Side chain choices in a minibinder for a PAS domain

The starting design is a 68-residue minibinder that rests two helices against a PAS domain-containing protein from Planococcaceae. Its first helix lies across a target helix and the neighboring strands, while its second covers more of that target helix. All structures and binding effects here are model predictions, and experiments might show something different.

Target sequence: MEKIGFFIQNFMEVLMDQAAIVAPDGTILYTNPEWDLYHLNQVETAPLFTGENIFDLKTSTEVEQLSEGLTNLKQRTTDEVKIRIDAAHQLVARRCLLDSDKEGFVLFNREITAYAN

Starting binder: SAKETYRIILNFAQIVIDEIVYQIKEKGLPDEEALKIFNMLLNIAKEAAQSEEIVKELIDYIKKKLNQ

Modelled complex:
């Protein structure tokens, strides 16, 4: 599945969280503006934009955790995966429908700190 | 089919709602800001599904998740 419906992109654009849609093979299908802004500001790192593969992350530890987590989502042994990627961010993944017969993953790069009141 | 499209839109909208509810409960997103985001989401869902029924279903879902 390489096509994301226009409505999915519209939904992702209302979020203030960094978000991406990923195919079962790890291909990044869609990223929202907050995800793009964050990754553009990550100096000296490989960009994680549409068309790239999420498994091309910088460290083998992150790849191993993500690979195991996505496998668990596919196998339905869990419904949510959380991976701490640095002091300020936690990557959260969930299964989503891309089409009537195709599943993928939505990834949120959540900031750990609370909103300012 | 229209029924399958409705289900796909509903499924994705619920995932987005879950994330917004997380922001409210765990990150202190103000109710006023959350309401603006929910209204935008409901309009997107209504347009995409071409259905008023999805709006009612999503409002019920929002109320359910906020009360958990």
């Amino acid at each position: 599945m390489e096509k994301i419906g226009f409505f999915i992109q519209n939904f992702m654009e209302v979020l203030m969280d960094q978000a991406a849609i990923v195919a079962p093979d790890g291909t990044i299908l869609y990223t929202n503006p907050e995800w793009d802004l964050y990754h553009l500001n990550q100096v000296e790192t490989a960009p994680l934009f549409t068309g790239e593969n999420i498994f091309d992350l910088k460290t083998s530890t992150e790849v191993e955790q993500l690979s195991e987590g996505l496998t668990n989502l596919k196998q339905r042994t869990t419904d949510e995966v959380k991976i701490r990627i640095d002091a300020a961010h936690q990557l959260v993944a969930r299964r989503c429908l891309l089409d009537s017969d195709k599943e993928g993953f939505v990834l949120f790069n959540r900031e750990i700190t609370a909103y300012a009141n | 089919s229209a029924k399958e499209t409705y289900r796909i839109i509903l499924n994705f909208a619920q995932i987005v709602i879950d994330e917004i509810v997380y922001q409210i409960k765990e990150k202190g997103l103000p109710d006023e800001e959350a309401l603006k985001i929910f209204n935008m989401l409901l309009n997107i869902a209504k347009e995409a599904a071409q259905s008023e029924e999805i709006v009612k279903e999503l409002i019920d879902y929002i109320k359910k998740k906020l009360n958990q």

The center of the interface is hydrophobic. Binder F12 sits among target I8, F11, M12, I21 and C96, and binder I15 lies on target C96, V106 and F108. Nearby, binder D18 and E19 form salt bridges with target R94 and R110, respectively. Each variant is made from and compared with the reference, meaning the best design so far.

In this model, R7K with Y22W appears to leave the binder better at binding the target. Both sit in the first helix. K7 settles against target L97, which the arginine only grazed, and W22 keeps the tyrosine's contact with target R110 while also reaching I112. Either could be responsible, and both carry into the new reference.

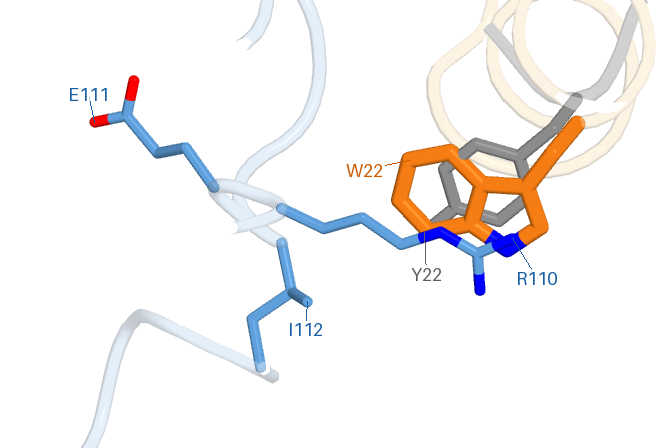
Y22W beside target R110, E111 and I112, with the old side chain gray, the new one orange and target residues blue. In every panel, a dashed line is a polar contact in that particular model; the text follows the consensus of the predictions, so the two can differ.

The way I see it, W22Y with A48G is a predicted loss for binding. Binder position 22 gives up target I112, and G48 in the second helix hardly reaches target F7, where alanine rested. Glycine also tends to destabilize helices, though the effects can't be separated here.

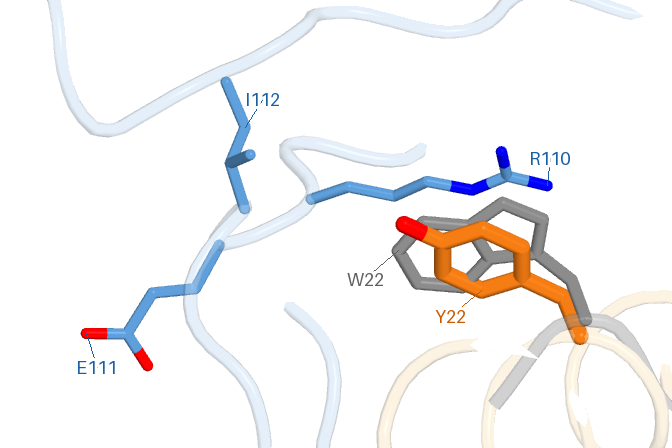
W22Y beside target R110, E111 and I112.

There is reason to expect that Q23V with L41Y makes binding weaker. Y41 keeps the leucine's contact with target F11 and adds hydrogen bonds to the backbone of target F11, V14 and L15. V23, however, trades hydrogen bonds to target D17 and Y115 for contact with M16. That loss, or the cost of fitting in a bulky tyrosine, may outweigh the gains.

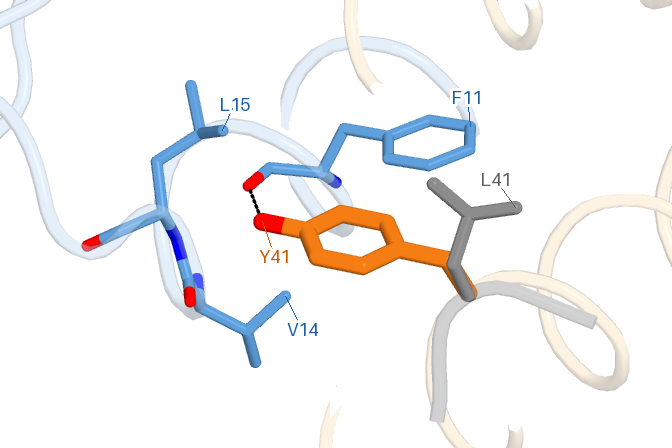
L41Y beside target F11, V14 and L15.

If you make F12L, V16T and A45L in this binder, predicted binding goes down. L12 holds on to target I8 and F11 but loses I21 and C96. T16 brings a polar group to where valine met target L15, and L45 touches target F7 as well as F11. No single mutation can be blamed.

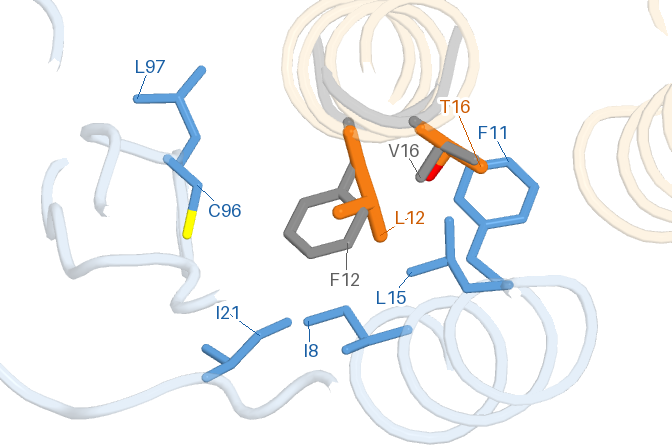
F12L and V16T among target I8, F11, L15, I21, C96 and L97.

With A45R, the binder is expected to bind far less tightly. The small alanine in the second helix sits against target F11, whereas arginine finds no lasting partner, and binder K27 loses its hold on target E111. A long, charged side chain probably can't fit this hydrophobic spot without shifting the binder.

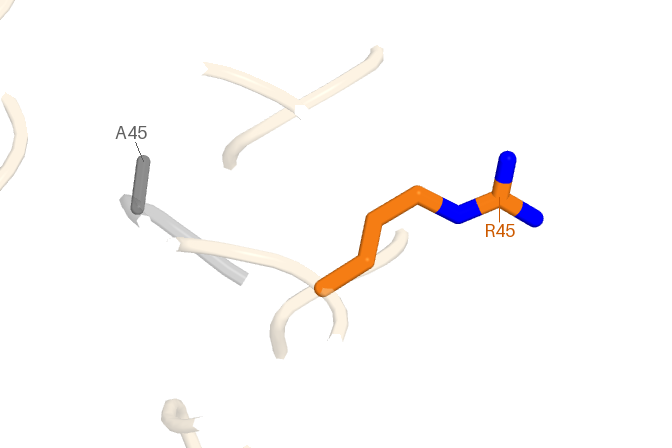
A45R, with the old binder laid onto the new pose and no target residue close enough to draw.

In this model, F12I appears to leave the binder no better or worse at binding, so the reference keeps F12. Isoleucine retains target I8 and F11 and drops I21 and C96, just as leucine did. The aromatic ring seems dispensable, and those lost contacts alone are unlikely to explain the earlier triple variant.

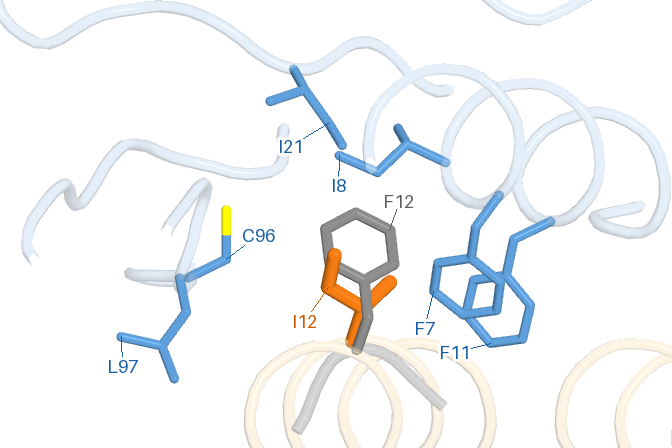
F12I among target F7, I8, F11, I21, C96 and L97.

As I read it, I9W with I15H is a large predicted loss. W9 stays on target F7 but exchanges F11 for K3. H15 leaves target C96 and F108 for R94 and a hydrogen bond to the R95 backbone, and binder D18 loses its salt bridge. A polar ring plausibly suits these hydrophobic strand residues poorly, although the tryptophan may share the blame.

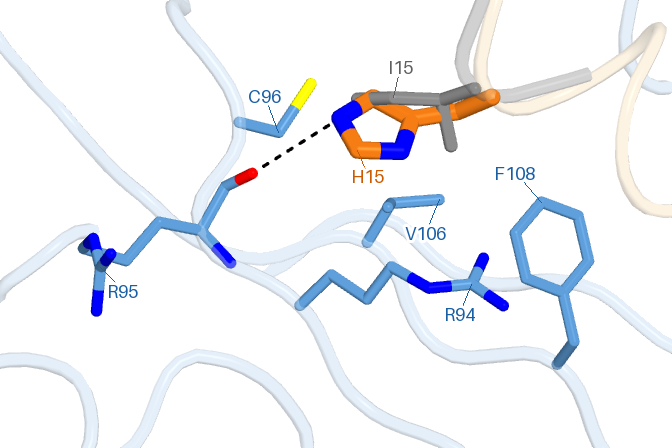
I15H beside target R94, R95, C96, V106 and F108.

There is reason to expect that L29I with I44R makes binding neither stronger nor weaker. R44 still lies along target N10, F11 and V14, adding hydrogen bonds to N10 and a salt bridge to E13. In the binder's loop, I29 loses the leucine's contact with target Y115. The effects may cancel, and neither mutation is kept.

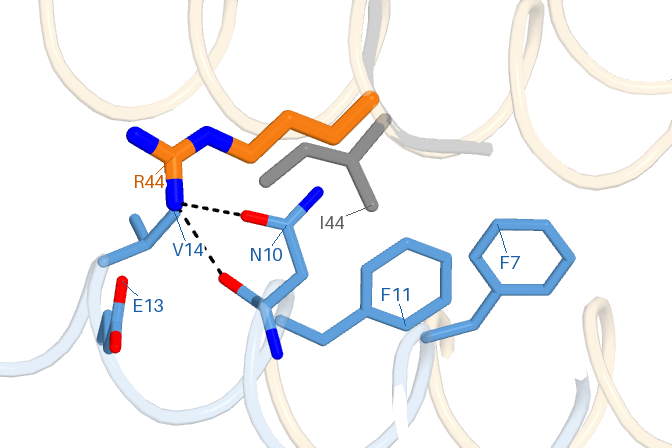
I44R beside target F7, N10, F11, E13 and V14.

If you make I44V and A48F, predicted binding stays put, and so does the reference. The shorter V44 lets go of target V14, while F48 spreads beyond the alanine's contact with target F7 to F6 and N10. Extra coverage in one place may simply offset less in another.

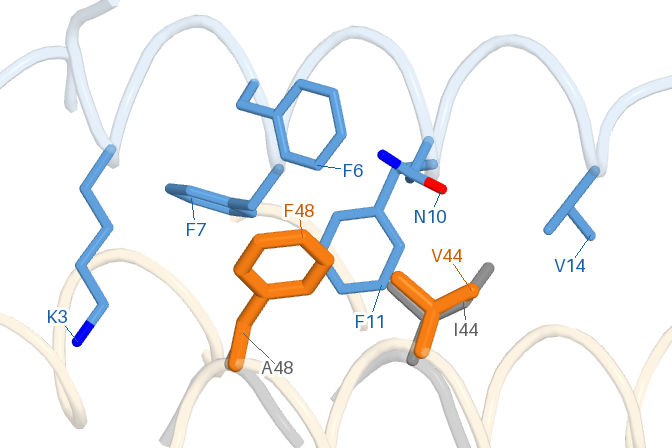
I44V and A48F beside target K3, F6, F7, N10, F11 and V14.

With W22H, the binder is expected to bind less tightly. Histidine still meets target R110 but misses I112, and binder Q23 and K27 lose hydrogen bonds to target Y115. The smaller, more polar ring seems to support this edge of the interface less well than tryptophan.

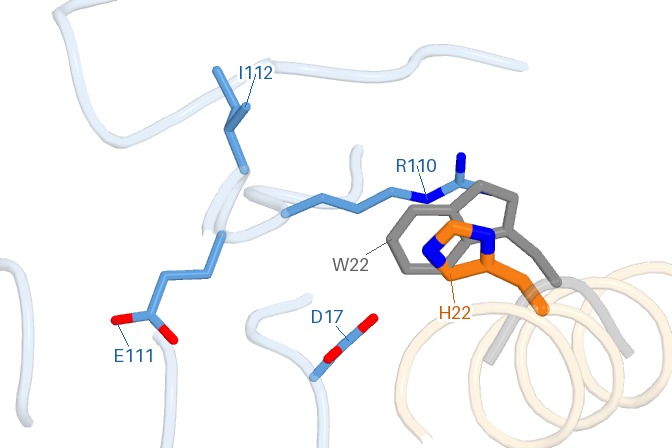
W22H beside target D17, R110, E111 and I112.

In this model, I44K appears to leave the binder worse at binding. Lysine touches target N10, F11 and V14 just as isoleucine does, so the contacts don't explain the drop. Perhaps a charge beside hydrophobic residues is costly without the salt bridge that arginine made to target E13.

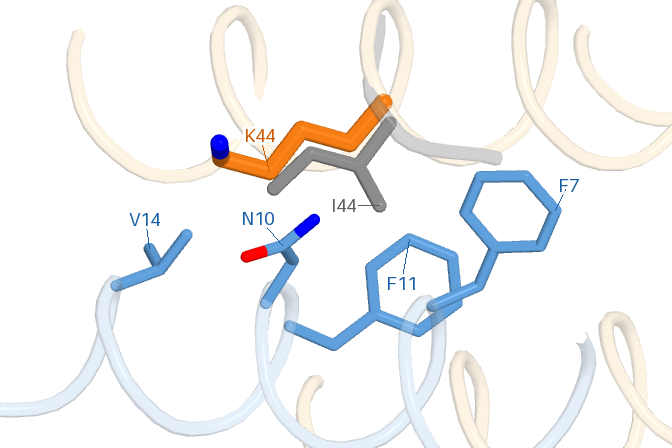
I44K beside target F7, N10, F11 and V14.

The way I see it, F12Y with E47R is a loss for predicted binding. Y12 gives up target I21 and hydrogen bonds to the backbone of target L97. Binder position 47 makes no consistent contact before or after. Burying a hydroxyl may cost more than that bond repays, but an indirect effect of R47 remains possible.

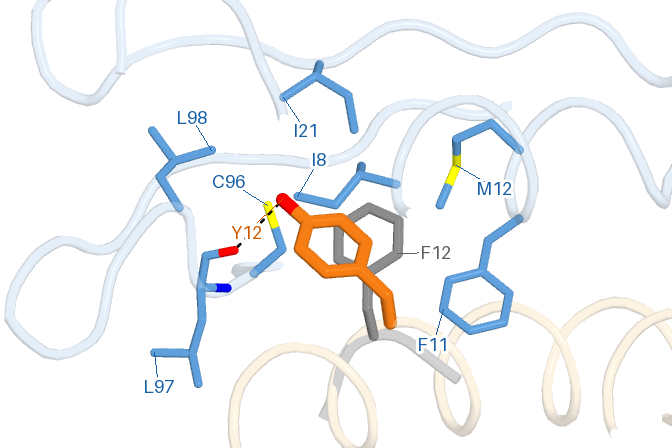
F12Y among target I8, F11, M12, I21, C96, L97 and L98.

There is reason to expect that F12M, W22Y and I37R together make binding stronger. The binder's flexible M12 keeps target I8, F11 and I21, though not C96, and Y22 keeps target R110 but not I112. Where I37 only brushed target V14, R37 lies against V14 and M16 and hydrogen bonds to the V14 backbone. Arginine suits such a helix end, where carbonyls are often exposed, but its contribution isn't isolated. All three mutations join K7 in the new reference.

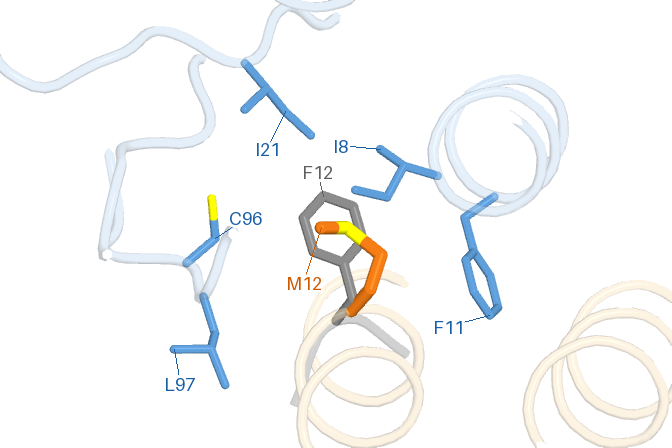
F12M among target I8, F11, I21, C96 and L97.

If you make E19R in this binder, predicted binding goes down sharply. The glutamate in the first helix pairs with target R110 while sitting close to the like charge of target D17. Arginine reverses this, pairing with D17 and approaching R110, and still touches target L15 and F108. It seems to swap one repulsion for another while adding bulk.

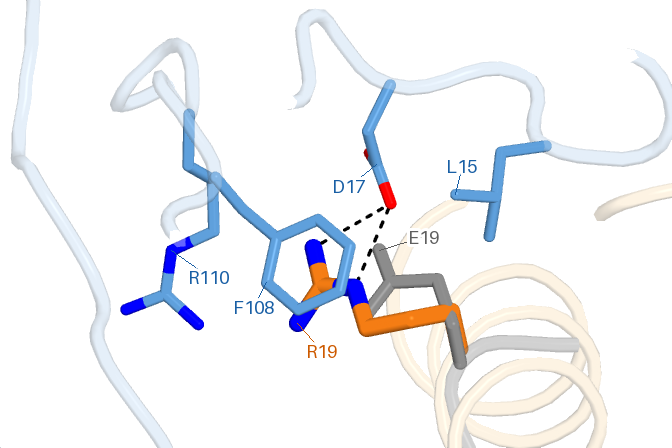
E19R among target L15, D17, F108 and R110.

With N11W and Q23L, the binder is expected to bind less tightly. W11 touches target R95 and L97 but forfeits the asparagine's hydrogen bond to the L97 backbone. L23 keeps target M16 but cannot hydrogen bond to D17 as glutamine did. Added hydrophobic surface apparently fails to replace these polar links.

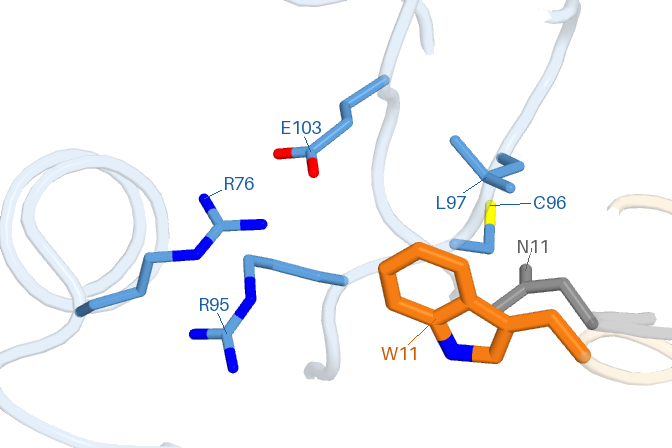
N11W beside target R76, R95, C96, L97 and E103.

In this model, E19A appears to leave the binder better at binding, and it is kept. Alanine retains target F108, giving up L15 and the R110 salt bridge but ending the charge conflict with D17. Binder K27 also gains a salt bridge to target E111. Between opposite target charges, either charge at binder position 19 meets some repulsion, which may be why a small neutral residue beats both.

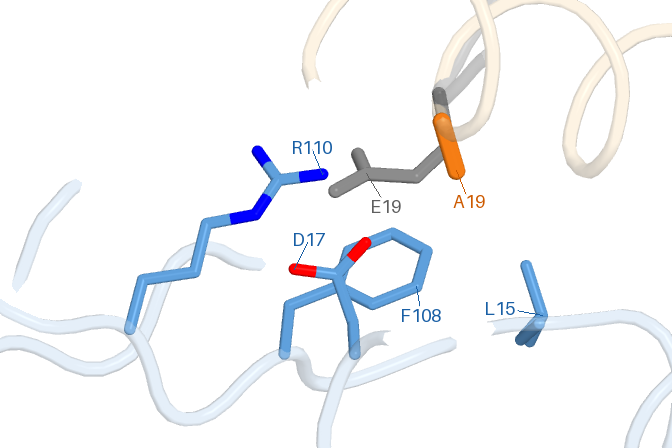
E19A among target L15, D17, F108 and R110.

This last variant is the best overall, with far better predicted binding than the start. It carries R7K, F12M, E19A and I37R, with position 22 back at tyrosine.

Final binder: SAKETYKIILNMAQIVIDAIVYQIKEKGLPDEEALKRFNMLLNIAKEAAQSEEIVKELIDYIKKKLNQ

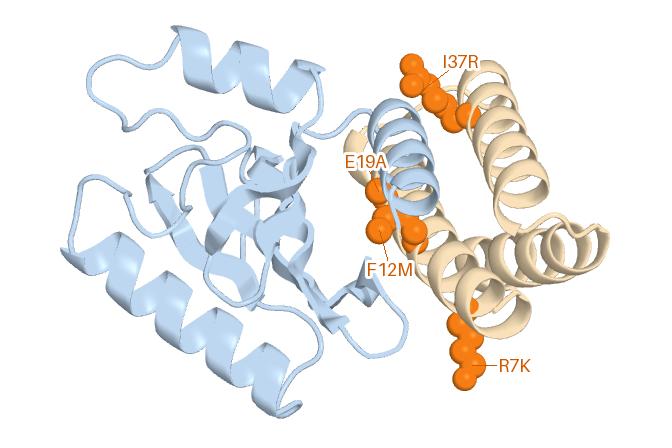
The final complex, with the target pale blue, the binder pale orange and side chains that differ from the start as orange spheres.

For this target, the predictions favor a hydrophobic center: binder M12, V16, L41 and I44 around target F11, a small A45 beside them, and I15 on the target's strands. Position 12 need not be aromatic. At the rim, they favor keeping the polar links from binder N11, D18 and Q23 to target L97, R94 and D17, and tyrosine or tryptophan at position 22 against target R110. The best design also reaches the target V14 backbone with R37, and position 19 does best small and neutral.

The clearest things to avoid are arginine at binder positions 19 and 45, followed by lysine at 44 and histidine at 22. Polar groups at positions 12, 15 and 16 also look unfavorable in the predictions, though that evidence comes only from combined mutations.